User: What is the target?

Model: It is eukaryotic translation initiation factor 5A from flowering plants, a protein that assists the ribosome.

User: Here is its sequence: MSDEEHHFESKADAGASKTYPQQAGTIRKNGYIVIKNRPCKVVEVSTSKTGKHGHAKCHFVAIDIFNAKKLEDIVPSSHNCDVPHVTRTDYQLIDISEDGFVSLLTENGNTKDDLRLPTDETLLAQIKDGFAEGKDLVVTVMSAMGEEQICALKDIGPK
And the starting minibinder, 74 residues long: GLTEEFLEELFEDEKDASIEELFEFFEMTLRVIFFSVPIEEQPQLIRKAFSLYMETMKEIVLKEKEEKKKKKKQ

Here is the predicted structure of the unmutated complex.
């Protein structure tokens, strides 16, 4: 289960960690792990022990949560892995610009303008179609390790 | 990250492995290098992993020879 952070932690970035340690042997499928300095979601874990004196080792297969590349790691079961703080924040979609940027309404009443439409064609089409139909759309933005991306569309239903 | 020093640590446990277990671990190590190490660092780590594999295999074979000698004396 990932740990989600709220916004005050960014004010204290000088002393705050983007990750937290967790023993490799406790990380499960659908959990998160840092590999190659990338936030990843675990899709497979196997554990092996070698000989009668060998230490258990975890083999992780994971997918980068932003660029979808497969990454793998081997970590002794008792060793700590870095686990990213993954947060999800919902924003109301206000506008889609011609260059593919979106305008999102924050809970403070400010506008967040720095994100592009997602590259996943299904999600992209759903957002564009819903906006063109005049639906009241909420998008979910995933944030981890200084990176952000629209990852889901919530349909608030009929207005 | 995966370093030469970390590979040495990982292969230390494999000295108690069977030959088959060692090869499976070596294969897994190559997969991790391929998928998760920057391409410019891969040749160095692959060479190190192969060296560790060969040294560990030699140690396993020597241990098996010594065990056979002890059993013949008994």
Where is the site?

Model: It covers the target's strand residues Lys57, His59 and Lys70 through Pro76, along with its loop residues Lys36, Thr50, Gly51, Gly54, His55 and His79. Every structure and outcome here is computed rather than measured. The starting design, the first parent, has no reliable predicted pose.

User: What does L10K+F25P+R31P do?

Model: It scores below the parent. Neither has a dependable pose, so contacts offer no explanation, though two prolines probably disrupt the binder's second helix.

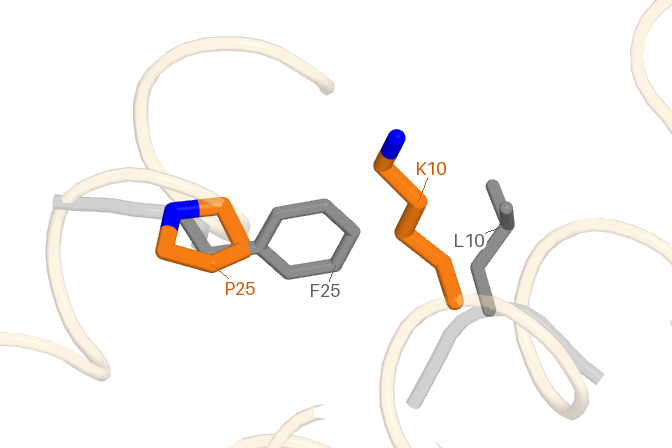
L10K and F25P, with no target residue nearby; in close-ups, old side chains are gray, new ones orange and target residues blue. Only one of the repeated predictions is pictured each time, with dashes for its possible hydrogen bonds; the text follows the consensus of the predictions, so the two can differ.

User: And L10Y+A17I+E21H?

Model: This mutant ranks worse. The swaps put larger side chains in the binder's first helix and following loop, and remove a negative charge from its second helix. Its placement remains uncertain.

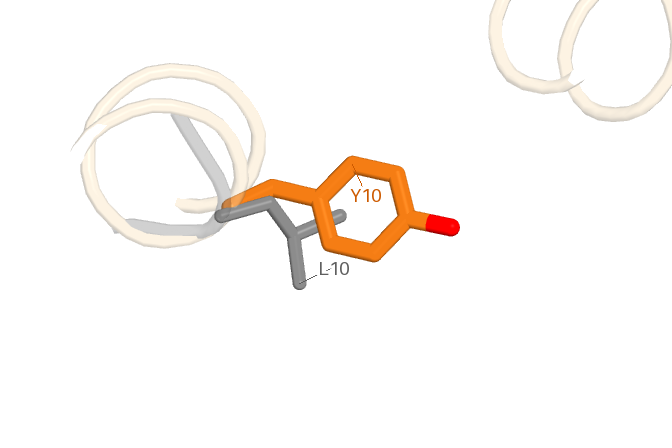
L10Y, with no target residue close enough to draw.

User: How about L10I+E14Y?

Model: Computed binding goes down. The first helix gains a beta-branched residue and trades an acid for an aromatic ring, but no trustworthy pose shows which matters.

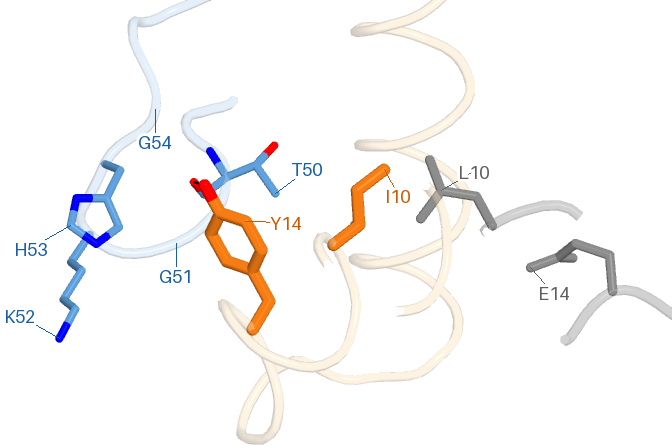
L10I and E14Y beside target residues Thr50 through Gly54.

User: What about D16T+R31I+V37E?

Model: It scores about level with the parent, which stays. Charges change in both of the first two helices and the loop after them, without settling the binder on the target.

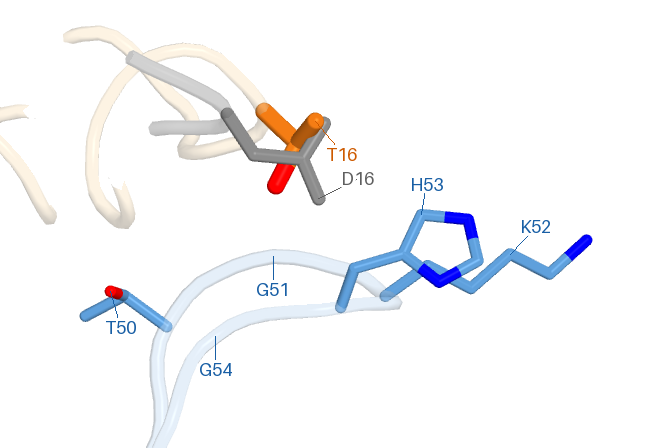
D16T beside target residues Thr50 through Gly54.

User: And D16R+V32R?

Model: That is inferior by the score. Each of the first two helices gains a long, positive side chain, and there are no reliable contacts to interpret.

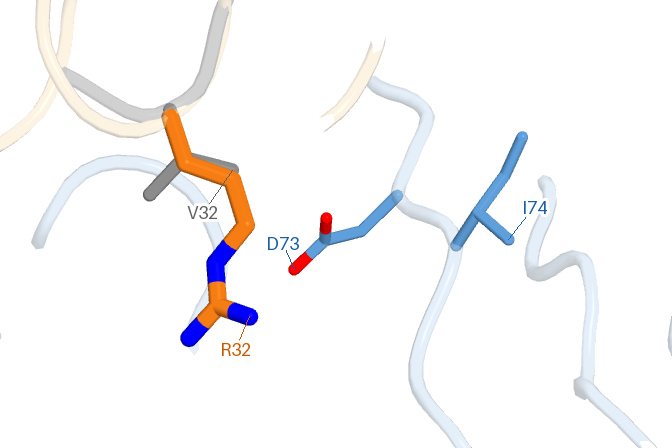
V32R beside target Asp73 and Ile74.

User: What happens with E14P+A17V?

Model: The pair is expected to reduce affinity. Proline may distort the end of the first helix, just before the loop that receives valine, but the pose is too uncertain to say.

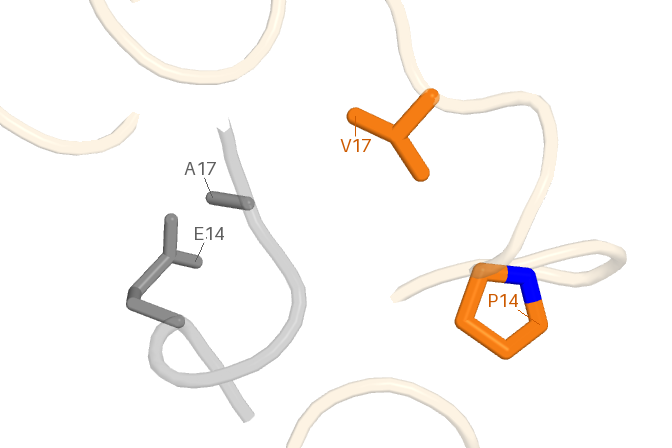
E14P and A17V, with no target residue nearby.

User: And V37E+E59I?

Model: Computed binding hardly moves, so neither swap is kept. A loop gains an acid and the third helix loses one, and the binder still has no clear placement.

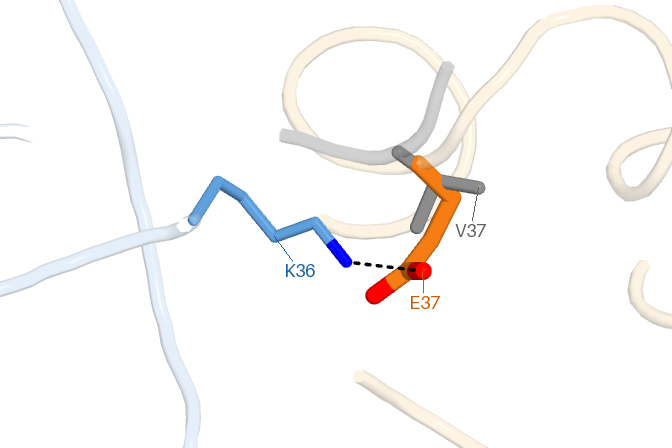
V37E beside target Lys36.

User: How does T29V+R31K fare?

Model: It roughly ties with the parent, which is retained. A pose does emerge, with the binder's Lys31 against target Glu72 and its Val29 making no lasting contact, but this brings no clear gain.

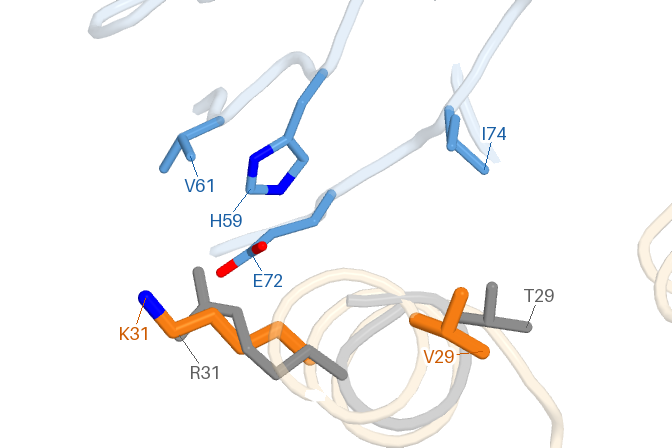
T29V and R31K with target His59, Val61, Glu72 and Ile74.

User: What about V32T+R47E?

Model: This mutant scores far above the parent and replaces it. The binder now has a defined pose, with Thr32 in its second helix resting on target Asp73 and Ile74. Threonine keeps valine's shape but adds a hydroxyl, which may suit this partly polar strand. The binder's Glu47, in the third helix, has no steady contact, yet its charge reversal could act indirectly, so the credit stays with the pair.

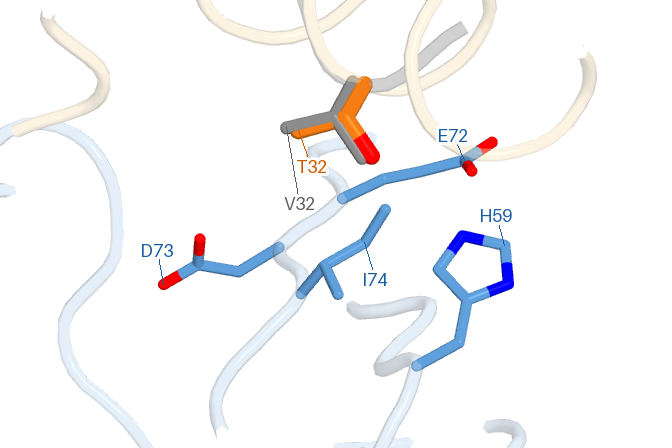
V32T with target His59, Glu72, Asp73 and Ile74.

User: On that parent, what does V37E+K73N do?

Model: It ranks worse. The binder's Val37 only grazes target Lys36, whereas Glu37 forms a salt bridge with it; binder position 73 stays off the interface. Elsewhere, the binder's Asp13 gains packing on target Lys57, but its Glu9 loses a hydrogen bond to target His79, and its Leu10 loses both a backbone hydrogen bond to Lys57 and packing on target Pro76. Those losses may outweigh the new bridge.

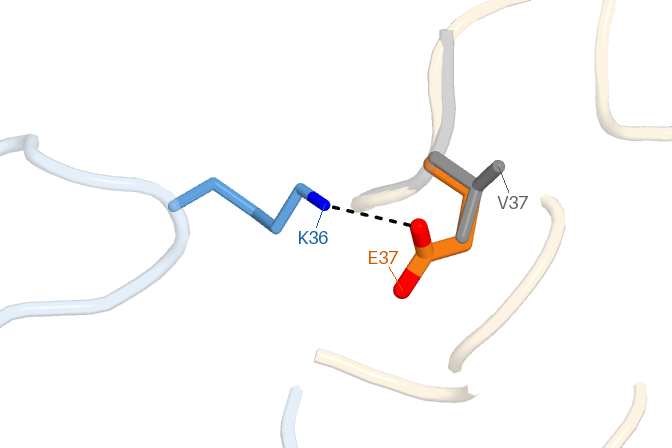
V37E with target Lys36.

User: And L62E+K72N?

Model: Computed binding drops sharply, and the pose becomes unreliable. Neither third-helix position has a steady target contact in the parent, so the cause is probably indirect, perhaps a charge replacing a leucine that supports the fold.

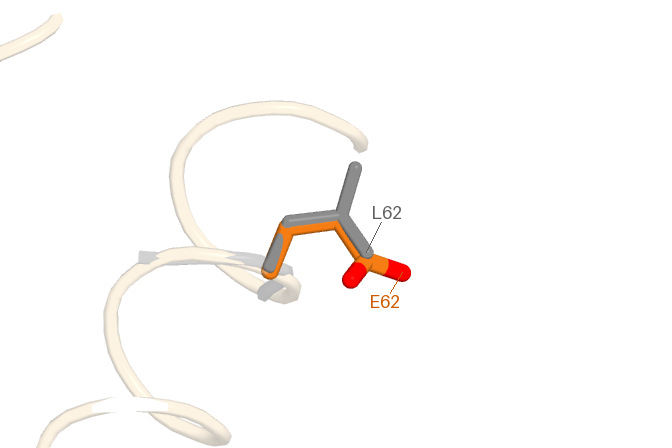
L62E, with no target residue nearby.

User: What about F6R+F35V+V37E?

Model: It is superior by the score and becomes the parent. The binder's Phe6 lies on target Pro76, while Arg6 instead makes a salt bridge to target Asp73 and a hydrogen bond to the backbone of target Ile74. The smaller Val35 keeps Phe35's contacts with target Lys70 and Glu72 and adds Leu71. The binder's Glu37 again pairs with target Lys36.

The binder's Thr32 also gains a hydrogen bond to target His59, and its Arg31 no longer sits close to the like-charged target Lys70, although the hydrogen bonds from binder Glu9 and Leu10 disappear. Better charge matching is a plausible reason, but V37E has not helped in its other combinations, and no swap is isolated.

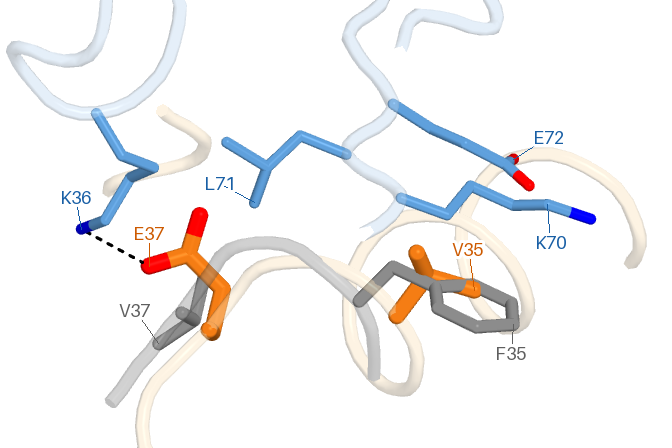
F35V and V37E with target Lys36, Lys70, Leu71 and Glu72.

User: How does L10F+E21D+F25D do?

Model: It scores far below the parent, with no dependable pose. In the parent, the binder's Leu10 sits against target Lys57, Ile74 and Pro76, its Phe25 lies on Lys57, and its Glu21 brushes target Thr50 and Gly51. Enlarging the leucine and turning the phenylalanine into an acid probably spoils this nonpolar packing.

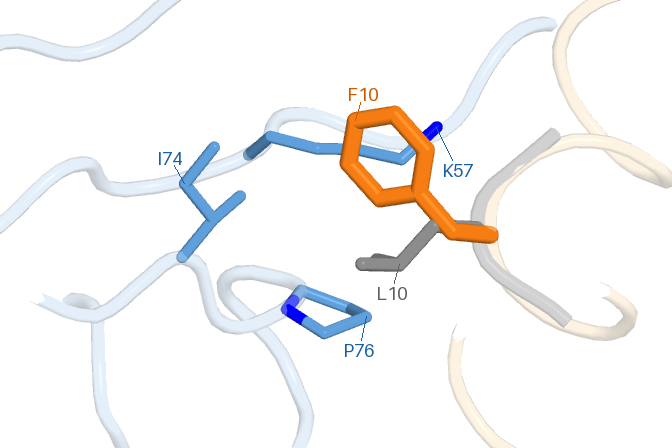
L10F with target Lys57, Ile74 and Pro76.

User: And T32I+S36P?

Model: These swaps are expected to reduce affinity greatly, and the binder's placement becomes uncertain. They remove both the Thr32 hydroxyl that bonds to target His59 and the binder's Ser36, which bonds to the backbone of target Glu72. Those bonds may hold the second helix against the strands, though proline could also deform the helix.

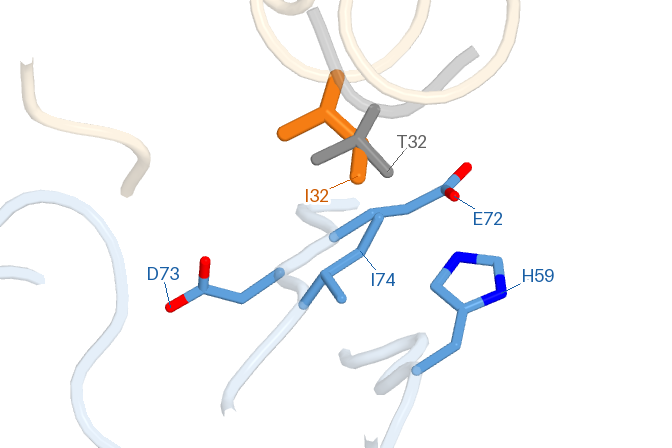
T32I with target His59, Glu72, Asp73 and Ile74.

User: What about L2V+E9D?

Model: The mutant is inferior by the score. The binder's Leu2 lightly touches target Asp73 and Ile74, and the shorter valine does not. Neither acid at binder position 9 makes a steady contact here, so the contacts explain little.

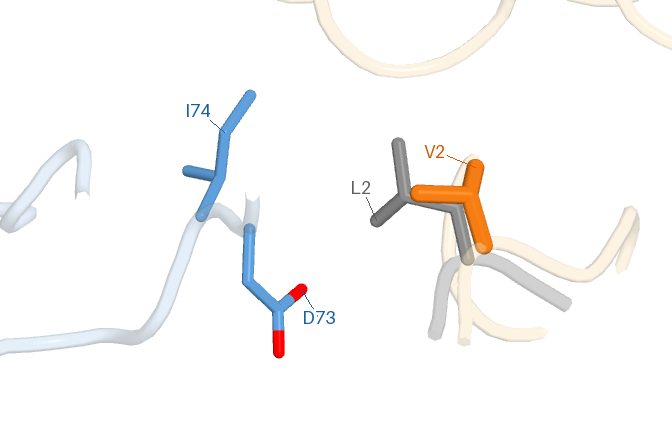
L2V with target Asp73 and Ile74.

User: And T3S+R6Y+E37Y?

Model: Computed binding falls. The binder's Tyr6 only skims target Ile74, Val75, Pro76 and His79, giving up arginine's salt bridge and hydrogen bond. Its Tyr37 still packs on target Lys36 but cannot pair charges with it, and its Leu10 loses contact with Ile74. Binder position 3 stays clear of the target. The rings seem to be poor substitutes for the charged contacts.

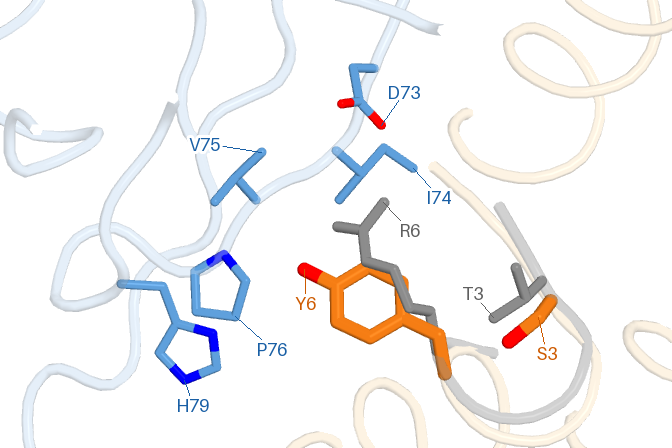
T3S and R6Y with target Asp73, Ile74, Val75, Pro76 and His79.

User: What does E59I+V61L do?

Model: It ranks better, and both swaps carry forward. These third-helix positions have no steady target contact before or after. Elsewhere, the binder's Gly1 gains a backbone hydrogen bond to target Asp73, its Glu9 bonds to target His79 again, and its Arg6 packs on target Pro76 while losing the Asp73 salt bridge. The swaps may adjust how the helices sit together, but that is an inference, and the earlier mutant containing E59I shows no gain.

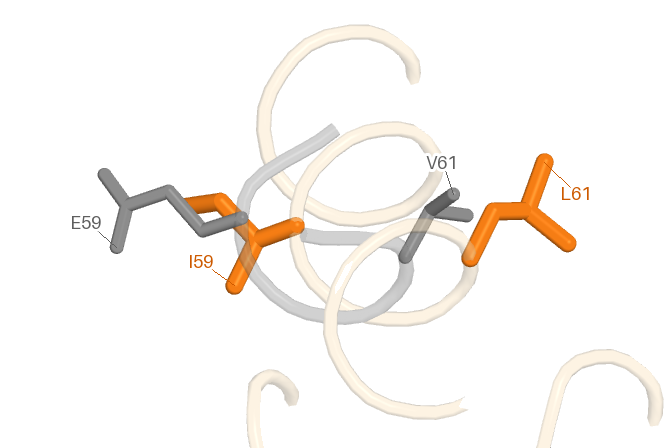
E59I and V61L, with no target residue nearby.

User: How about T29V+E64A?

Model: Computed binding goes down steeply. Either residue at binder position 29 just grazes target Ile74, and position 64 is off the interface. The binder's Asp13 loses packing on target Gly54, and its Phe25 on target Lys57. However, binder Leu2 and Arg6 gain polar contacts with target Asp73, and Asp13 gains a backbone bond to target Lys52. The contacts do not readily explain so large a drop.

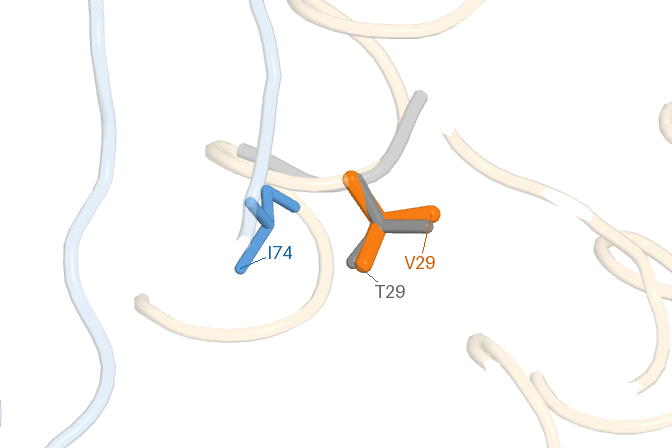
T29V with target Ile74.

User: And K58P+K70E?

Model: It scores below the parent. Neither binder position has a steady target contact, but proline may kink the third helix. The binder's Arg6 regains its bridge to target Asp73 and its Glu21 bonds to the backbone of target Gly51. Against that, binder Gly1, Arg6 and Asp13 lose their contacts with target Asp73, Pro76 and Gly54, respectively.

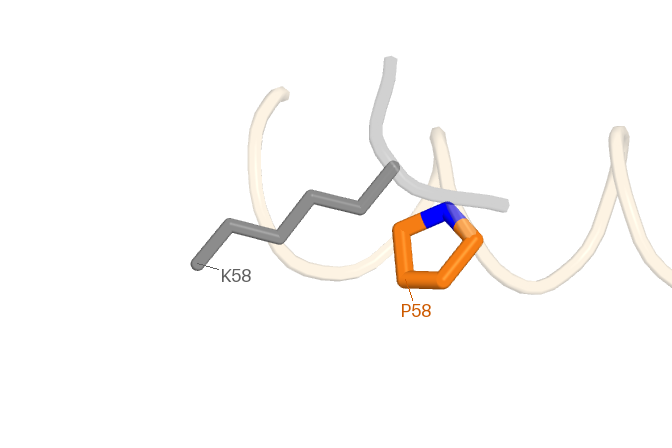
K58P, with no target residue nearby.

User: Which design is best overall?

Model: The one carrying F6R+V32T+F35V+V37E+R47E+E59I+V61L. It ranks far better than the start and has a confidently predicted interface.
Its sequence is: GLTEERLEELFEDEKDASIEELFEFFEMTLRTIFVSEPIEEQPQLIEKAFSLYMETMKIILLKEKEEKKKKKKQ

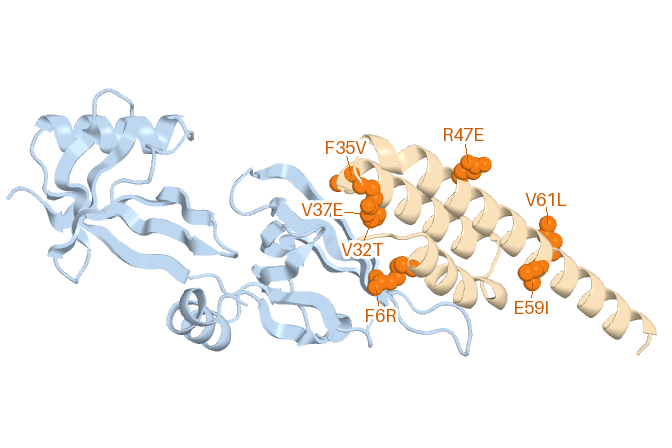
The final complex, with the target pale blue, the binder pale orange and side chains that differ from the start as orange spheres.

User: So what does this target want from a binder?

Model: The predictions favor a nonpolar patch bordered by polar contacts, though every mutant combines swaps, so single-position preferences are inferred. The binder's Leu10, Phe25 and Met28 cover target Ile74 and, between them, target Lys57, His59 and Pro76. Along the strand, small hydroxyl residues fit: binder Thr32 bonds to target His59, and binder Ser36 to the backbone of target Glu72. A compact Val35 and Arg31 on the binder also pack against that strand.

Around the patch, the predictions favor binder acids facing target lysines and histidines: Asp13 with Lys57 and His55, Glu14 with Lys57 and nearby Thr50, Glu9 with His79, and Glu37 with Lys36. Arginine suits binder position 6, reaching the backbone of target Ile74 and lying on Pro76.

The predictions argue against helix prolines, replacing the binder's Leu10 or Phe25, bulky residues at its position 32, and tyrosines at its positions 6 and 37. An added salt bridge does not ensure a better score, and the third helix needs care, since swaps there move computed binding in both directions without touching the target.